An arginine-rimmed hydrophobic surface on an S4 domain and the nanobody side chains that meet it

The surface covered by the binder is a run of small hydrophobic side chains on neighbouring strands, edged by arginines and closed off by loops. It belongs to an RNA-binding S4 domain-containing protein from Sphingomonas, and the binder is a nanobody of 123 residues. Both chains are numbered sequentially from their first residue.

Target sequence: MADTTLRLDQFLCFARFARTRSIAQALIGEGHIRLDGRAIHKSSAQVKVGSVLGLPVGGQVRVVRVEAIPDRRGPAPEAQACYRDLV

Starting nanobody sequence: QVQLQESGGGLVQAGGSLRLSCTASGRTPGILLMGWFRQAPGKDREFVAAINRSGTTTDNAGSVKGRFTISRDNAKNTVYLQMNSLKPEDTAVYYCAAIAKLSESSPEVEFYWGQGTQVTVSS

Everything reported here, structures and outcomes alike, was computed by a model that judges interfaces; nothing was measured.

In the modelled starting complex, L32 and L33 of the binder's CDR1 covered target V61, L86 and V87. D59 in CDR2 formed salt bridges with target R65 and R84, though target E67, of like charge, lay close by. CDR3 supplied most of the remainder: I99 and V109 met the valines of the strands, E108 hydrogen-bonded to target H32, E110 paired with target R34, and F111 lay across target R34, D36, G37 and V52. Framework residues F37 and F47 also touched V52.

Scoring T57→K suggested better binding to the target, and the mutation was carried forward. T57, in CDR2, had no steady partner on the target, whereas K57 hydrogen-bonded to the backbone of target D85. The longer, charged side chain probably reached a polar group that threonine could not. Nearby, L33 exchanged a contact with V87 for one with V63.

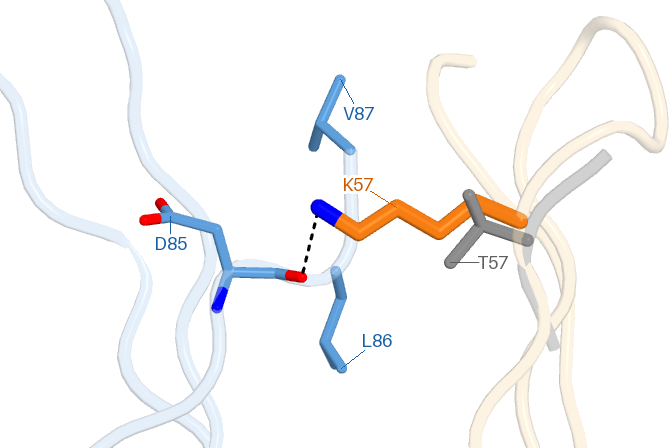
The T57→K mutation near target D85, L86 and V87, with the old side chain in gray, the new one in orange and the target's residues in blue. Throughout, dashed lines are the polar contacts of just the one model drawn; the text goes by what most predictions agree on, which may be fewer bonds.

According to the prediction, E104→P made the binder no better or worse at holding the target, and E104 was kept. This CDR3 position had no steady contact with the target before or after the mutation, which probably explains its tolerance.

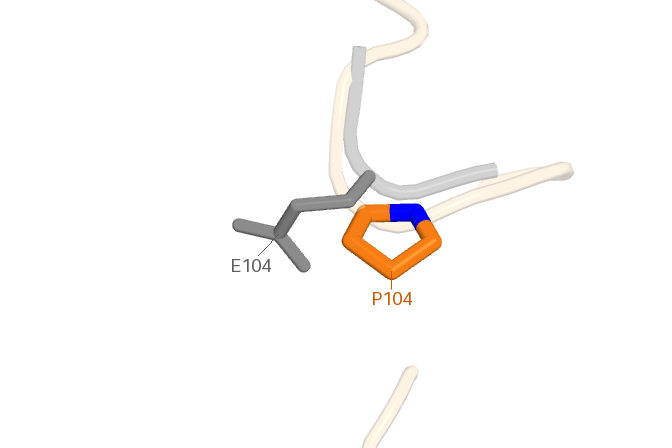
The E104→P mutation in CDR3, with no target residue close enough to be drawn.

D59→S likely disfavored complex formation, so the aspartate stayed. D59 had paired with target R65 and R84 and packed against R84 and L86; S59 kept only faint contact with all three. The loss of a negative charge facing two arginines is the likely reason.

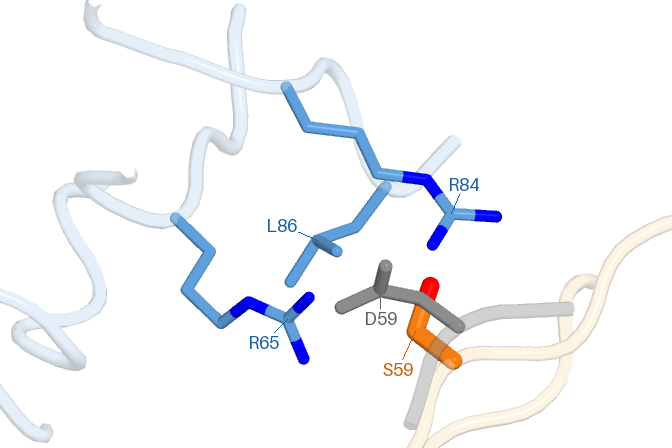
The D59→S mutation beside target R65, R84 and L86.

Basically, D59→P was predicted to push binding sharply downward, and it was rejected. P59 still packed on target L86, but both salt bridges were gone. K57 also moved its hydrogen bond from the backbone of D85 to that of V87 and packed on V87. These new contacts evidently did not compensate, and as with serine, the missing charge is the plainest explanation.

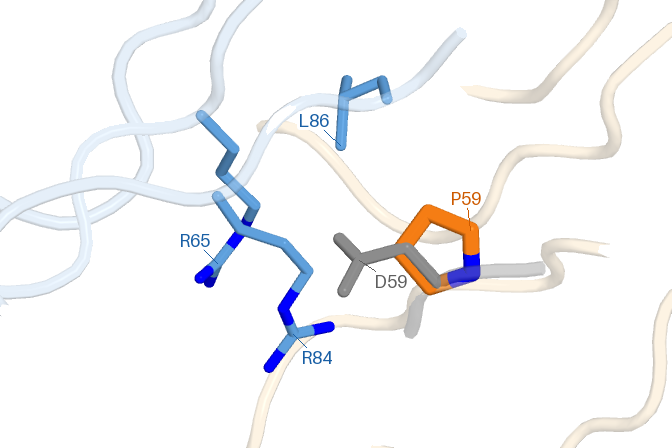
The D59→P mutation beside target R65, R84 and L86.

The predicted effect of K101→R, L102→I and E108→L, made together in CDR3, was favorable, and all three joined the best design so far. E108 had by then both a hydrogen bond to target H32 and a salt bridge with R34. L108 gave these up and packed on H32 and P56 instead. R101 only grazed V61, and position 102 touched nothing steadily in either form. Hydrophobic packing by L108 may have contributed, but this mutant cannot divide the gain among its mutations.

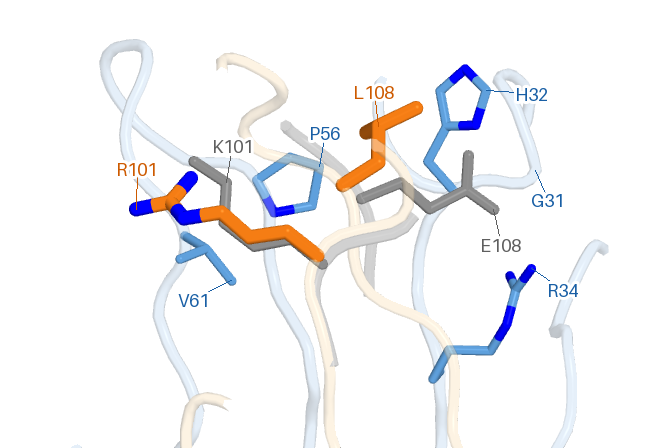
The E108→L and K101→R mutations near target G31, H32, R34, P56 and V61.

Scoring F111→M suggested far poorer binding to the target, and F111 was retained. The phenylalanine had spanned target R34, D36, G37 and V52, while M111 packed on G37 alone. Contacts from F37 to D36 and from N52 to V87 disappeared as well. A flexible, non-aromatic chain was probably a poor substitute for the flat ring.

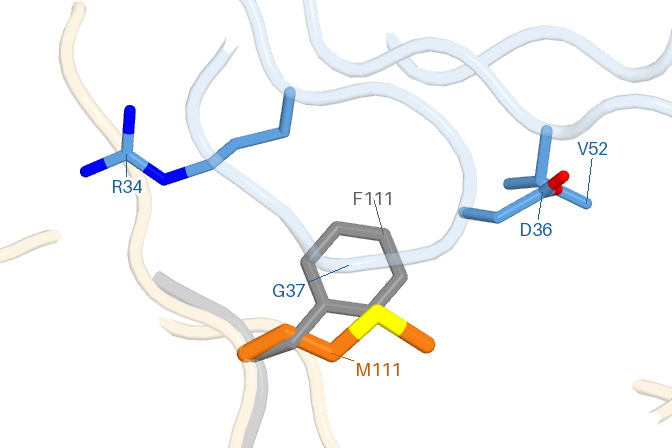
The F111→M mutation near target R34, D36, G37 and V52.

According to the prediction, F111→Y made the binder much worse at holding the target, and it too was dropped. Y111 kept R34 and G37 but lost D36 and V52. Since the aromatic ring was still present, the added polar hydroxyl may be what this partly hydrophobic site tolerated badly.

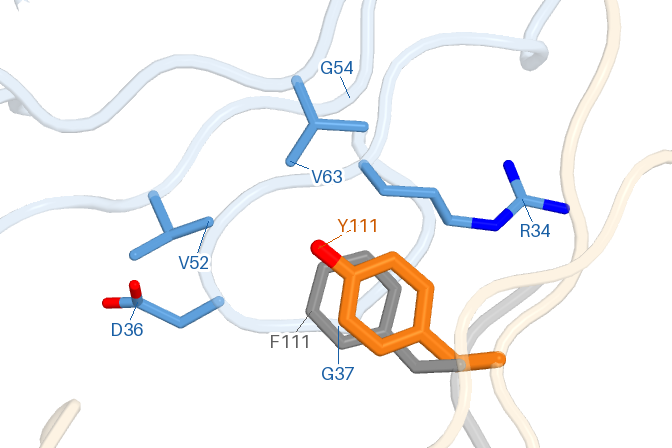
The F111→Y mutation near target R34, D36, G37, V52, G54 and V63.

L32→G likely disfavored complex formation strongly, and L32 was kept. The leucine had packed on target V61 and V87, but glycine, with no side chain, made no steady contact. L33 regained V87 and W113 met G37, yet F111 lost D36. The hydrophobic cover removed from the two valines probably mattered most.

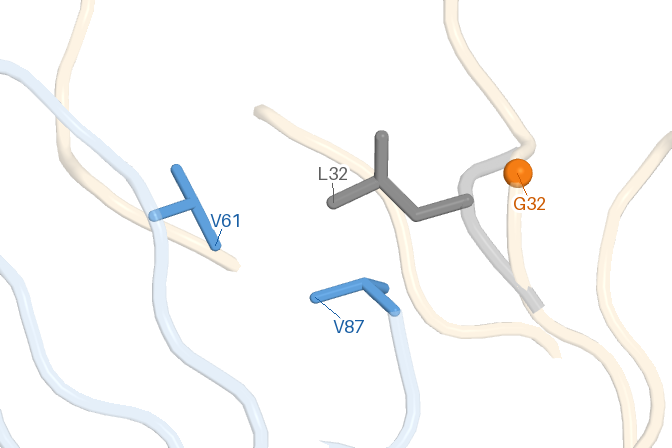
The L32→G mutation near target V61 and V87.

Basically, L32→F, L33→F and K57→S together were predicted to push binding far downward, and none was kept. Before the change, L32 packed on V61 and V87, L33 on L86, and K57 bonded to the backbone of D85. The model could not place any of the three new side chains reliably, so the contacts do not show which mutation did the harm.

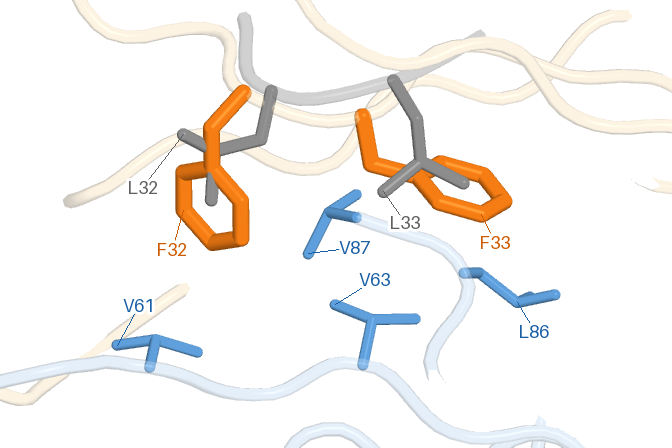
The L33→F and L32→F mutations near target V61, V63, L86 and V87.

The predicted effect of F111→L on binding was strongly detrimental, and the phenylalanine remained. Leucine is hydrophobic but lacks the aromatic ring, which may be why it failed to replace F111. With no reliable position for L111, its contacts cannot test that idea.

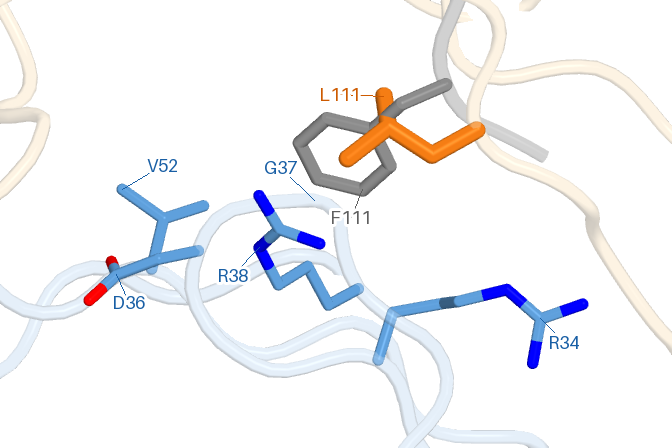
The F111→L mutation near target R34, D36, G37, R38 and V52.

Scoring L33→M, E110→D and F111→L together suggested far poorer binding to the target, and the best design so far was unchanged. The new side chains again had no dependable placement. F111→L alone had already been predicted to be very harmful, so it could account for the result; the shares of M33 and D110 remain unknown.

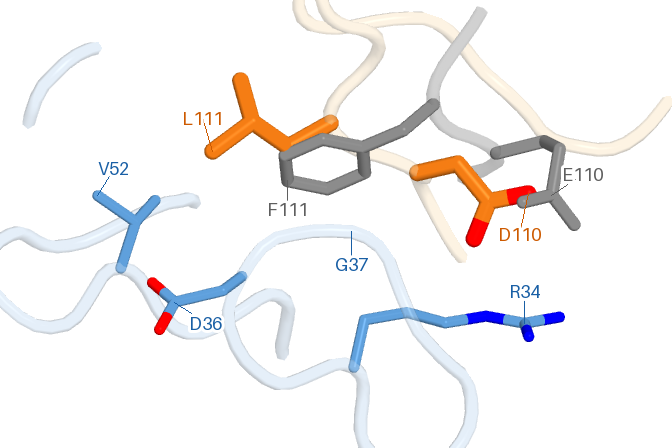
The F111→L and E110→D mutations near target R34, D36, G37 and V52.

According to the prediction, E110→W made the binder worse at holding the target, and E110 was kept. The glutamate's salt bridge with target R34 vanished, and W110 found no steady contact of its own. R101 now packed on V61, but the backbone of N60 lost its hydrogen bond to R65. A neutral side chain in place of an acid facing arginine is the likely weakness.

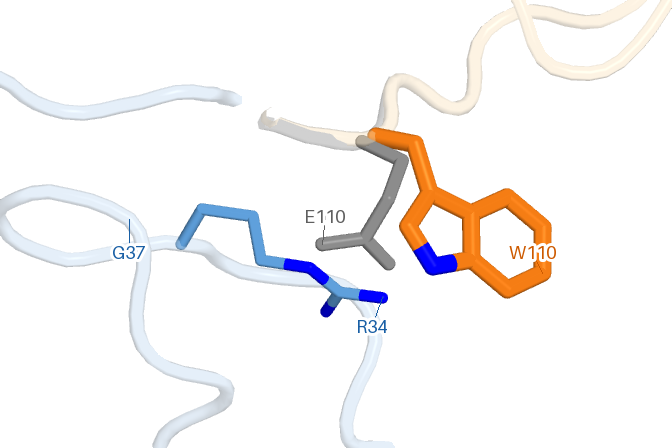
The E110→W mutation near target R34 and G37.

R101→Q likely left complex formation unaffected, and R101 stayed in the best design so far. The arginine's slight touch on target V61 was lost without apparent cost, which suggests that a positive charge is not needed here.

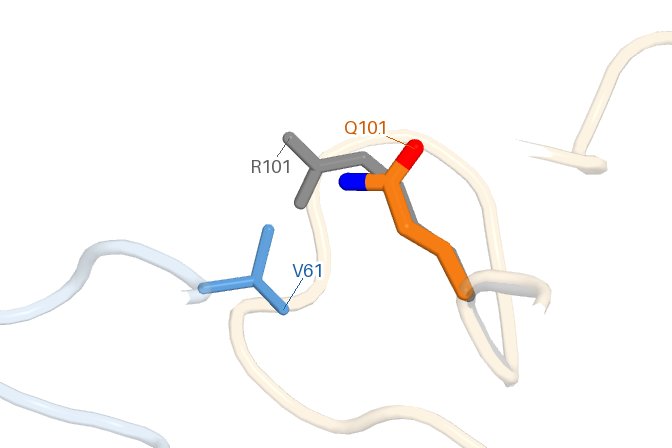
The R101→Q mutation near target V61.

Basically, F111→W was predicted to push binding downward, and F111 was retained once more. W111 packed on the same four target residues, R34, D36, G37 and V52, so the listed contacts do not explain the loss. The larger ring system may simply fit less well.

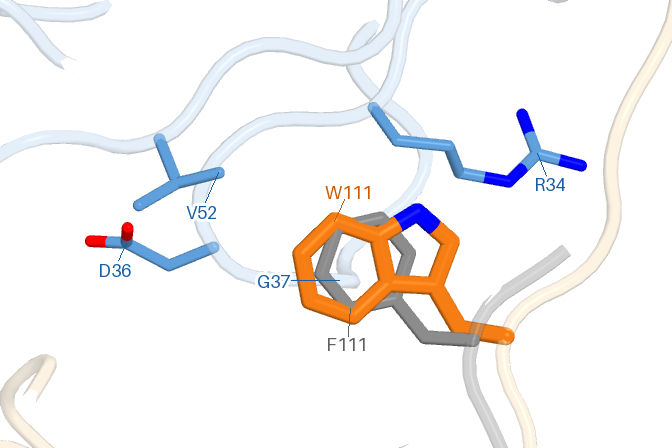
The F111→W mutation near target R34, D36, G37 and V52.

The predicted effect of N52→Y on binding was strongly detrimental, and N52 was kept. N52 had packed on target V87; Y52 hydrogen-bonded to the backbone of D85 and packed on L86. In the same model, K57 lost its own bond to D85 and L32 lost V61. The bulkier side chain probably gained its contacts at its neighbours' expense.

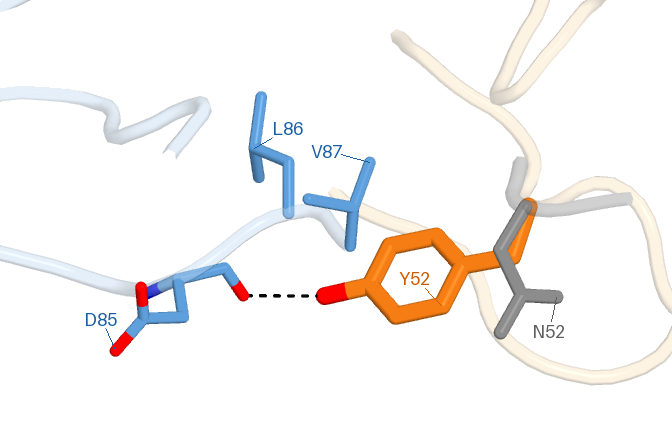
The N52→Y mutation near target D85, L86 and V87.

Scoring L108→P suggested poorer binding to the target, so the leucine stayed. P108 still packed on target H32 but no longer on P56, and neighbouring P107 lost G59. Proline's smaller hydrophobic surface probably covered this patch less fully.

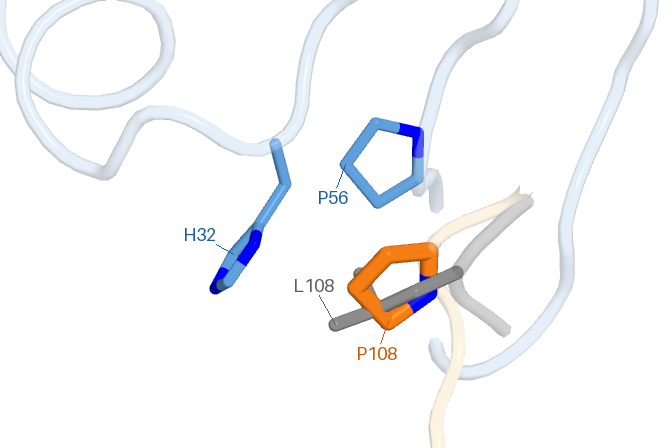
The L108→P mutation near target H32 and P56.

According to the prediction, L33→V made the binder better at holding the target, and the mutation was carried forward. L33 had packed on target L86 alone, whereas V33 packed on both L86 and V87. K57 gained packing on L86 and a hydrogen bond to the backbone of V87, and V109 gained G54, although N60 lost its backbone bond to R65. The smaller side chain probably fitted better here.

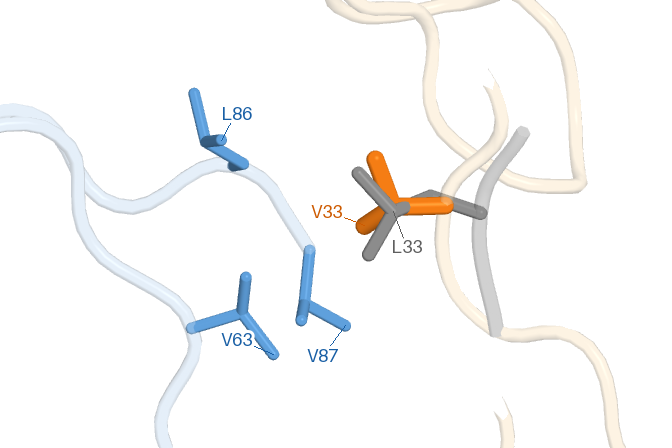
The L33→V mutation near target V63, L86 and V87.

The best design overall was therefore the one carrying T57→K, K101→R, L102→I, E108→L and L33→V, and it was predicted to bind far better than the starting nanobody.

Final nanobody sequence: QVQLQESGGGLVQAGGSLRLSCTASGRTPGILVMGWFRQAPGKDREFVAAINRSGTKTDNAGSVKGRFTISRDNAKNTVYLQMNSLKPEDTAVYYCAAIARISESSPLVEFYWGQGTQVTVSS

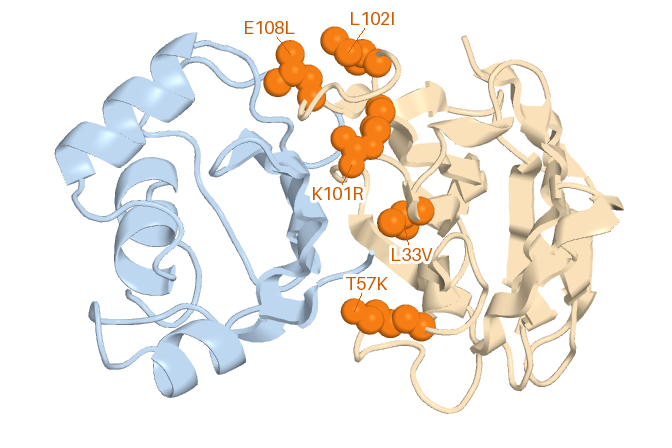
The whole final complex, with the target in pale blue, the binder in pale orange and the side chains that differ from the start as orange spheres.

Taken together, the predictions favor a binder that answers this surface with hydrophobic side chains at its centre and acids facing its arginines. Position 111 was the most exacting: phenylalanine was preferred to methionine, tyrosine, leucine and tryptophan, so neither hydrophobicity nor an aromatic ring was enough alone. In CDR1, the target's V61, L86 and V87 favored leucine at 32 and valine at 33; glycine at 32 is to be avoided, while phenylalanine at either position was tried only in combination and remains unresolved. Aspartate at 59 suited R65 and R84, and glutamate at 110 suited R34; neutral replacements at either position were predicted to weaken binding. Lysine at 57 was favored over threonine for its reach to the backbone of D85 and V87, and a bulky tyrosine at 52 is best avoided beside it. At 108, leucine was preferred to proline against H32 and P56, but its advantage over glutamate was never separated from its companion mutations. Positions 101 and 104 carried little of the interface, since glutamine for arginine and proline for glutamate changed almost nothing, which leaves them freer for other needs.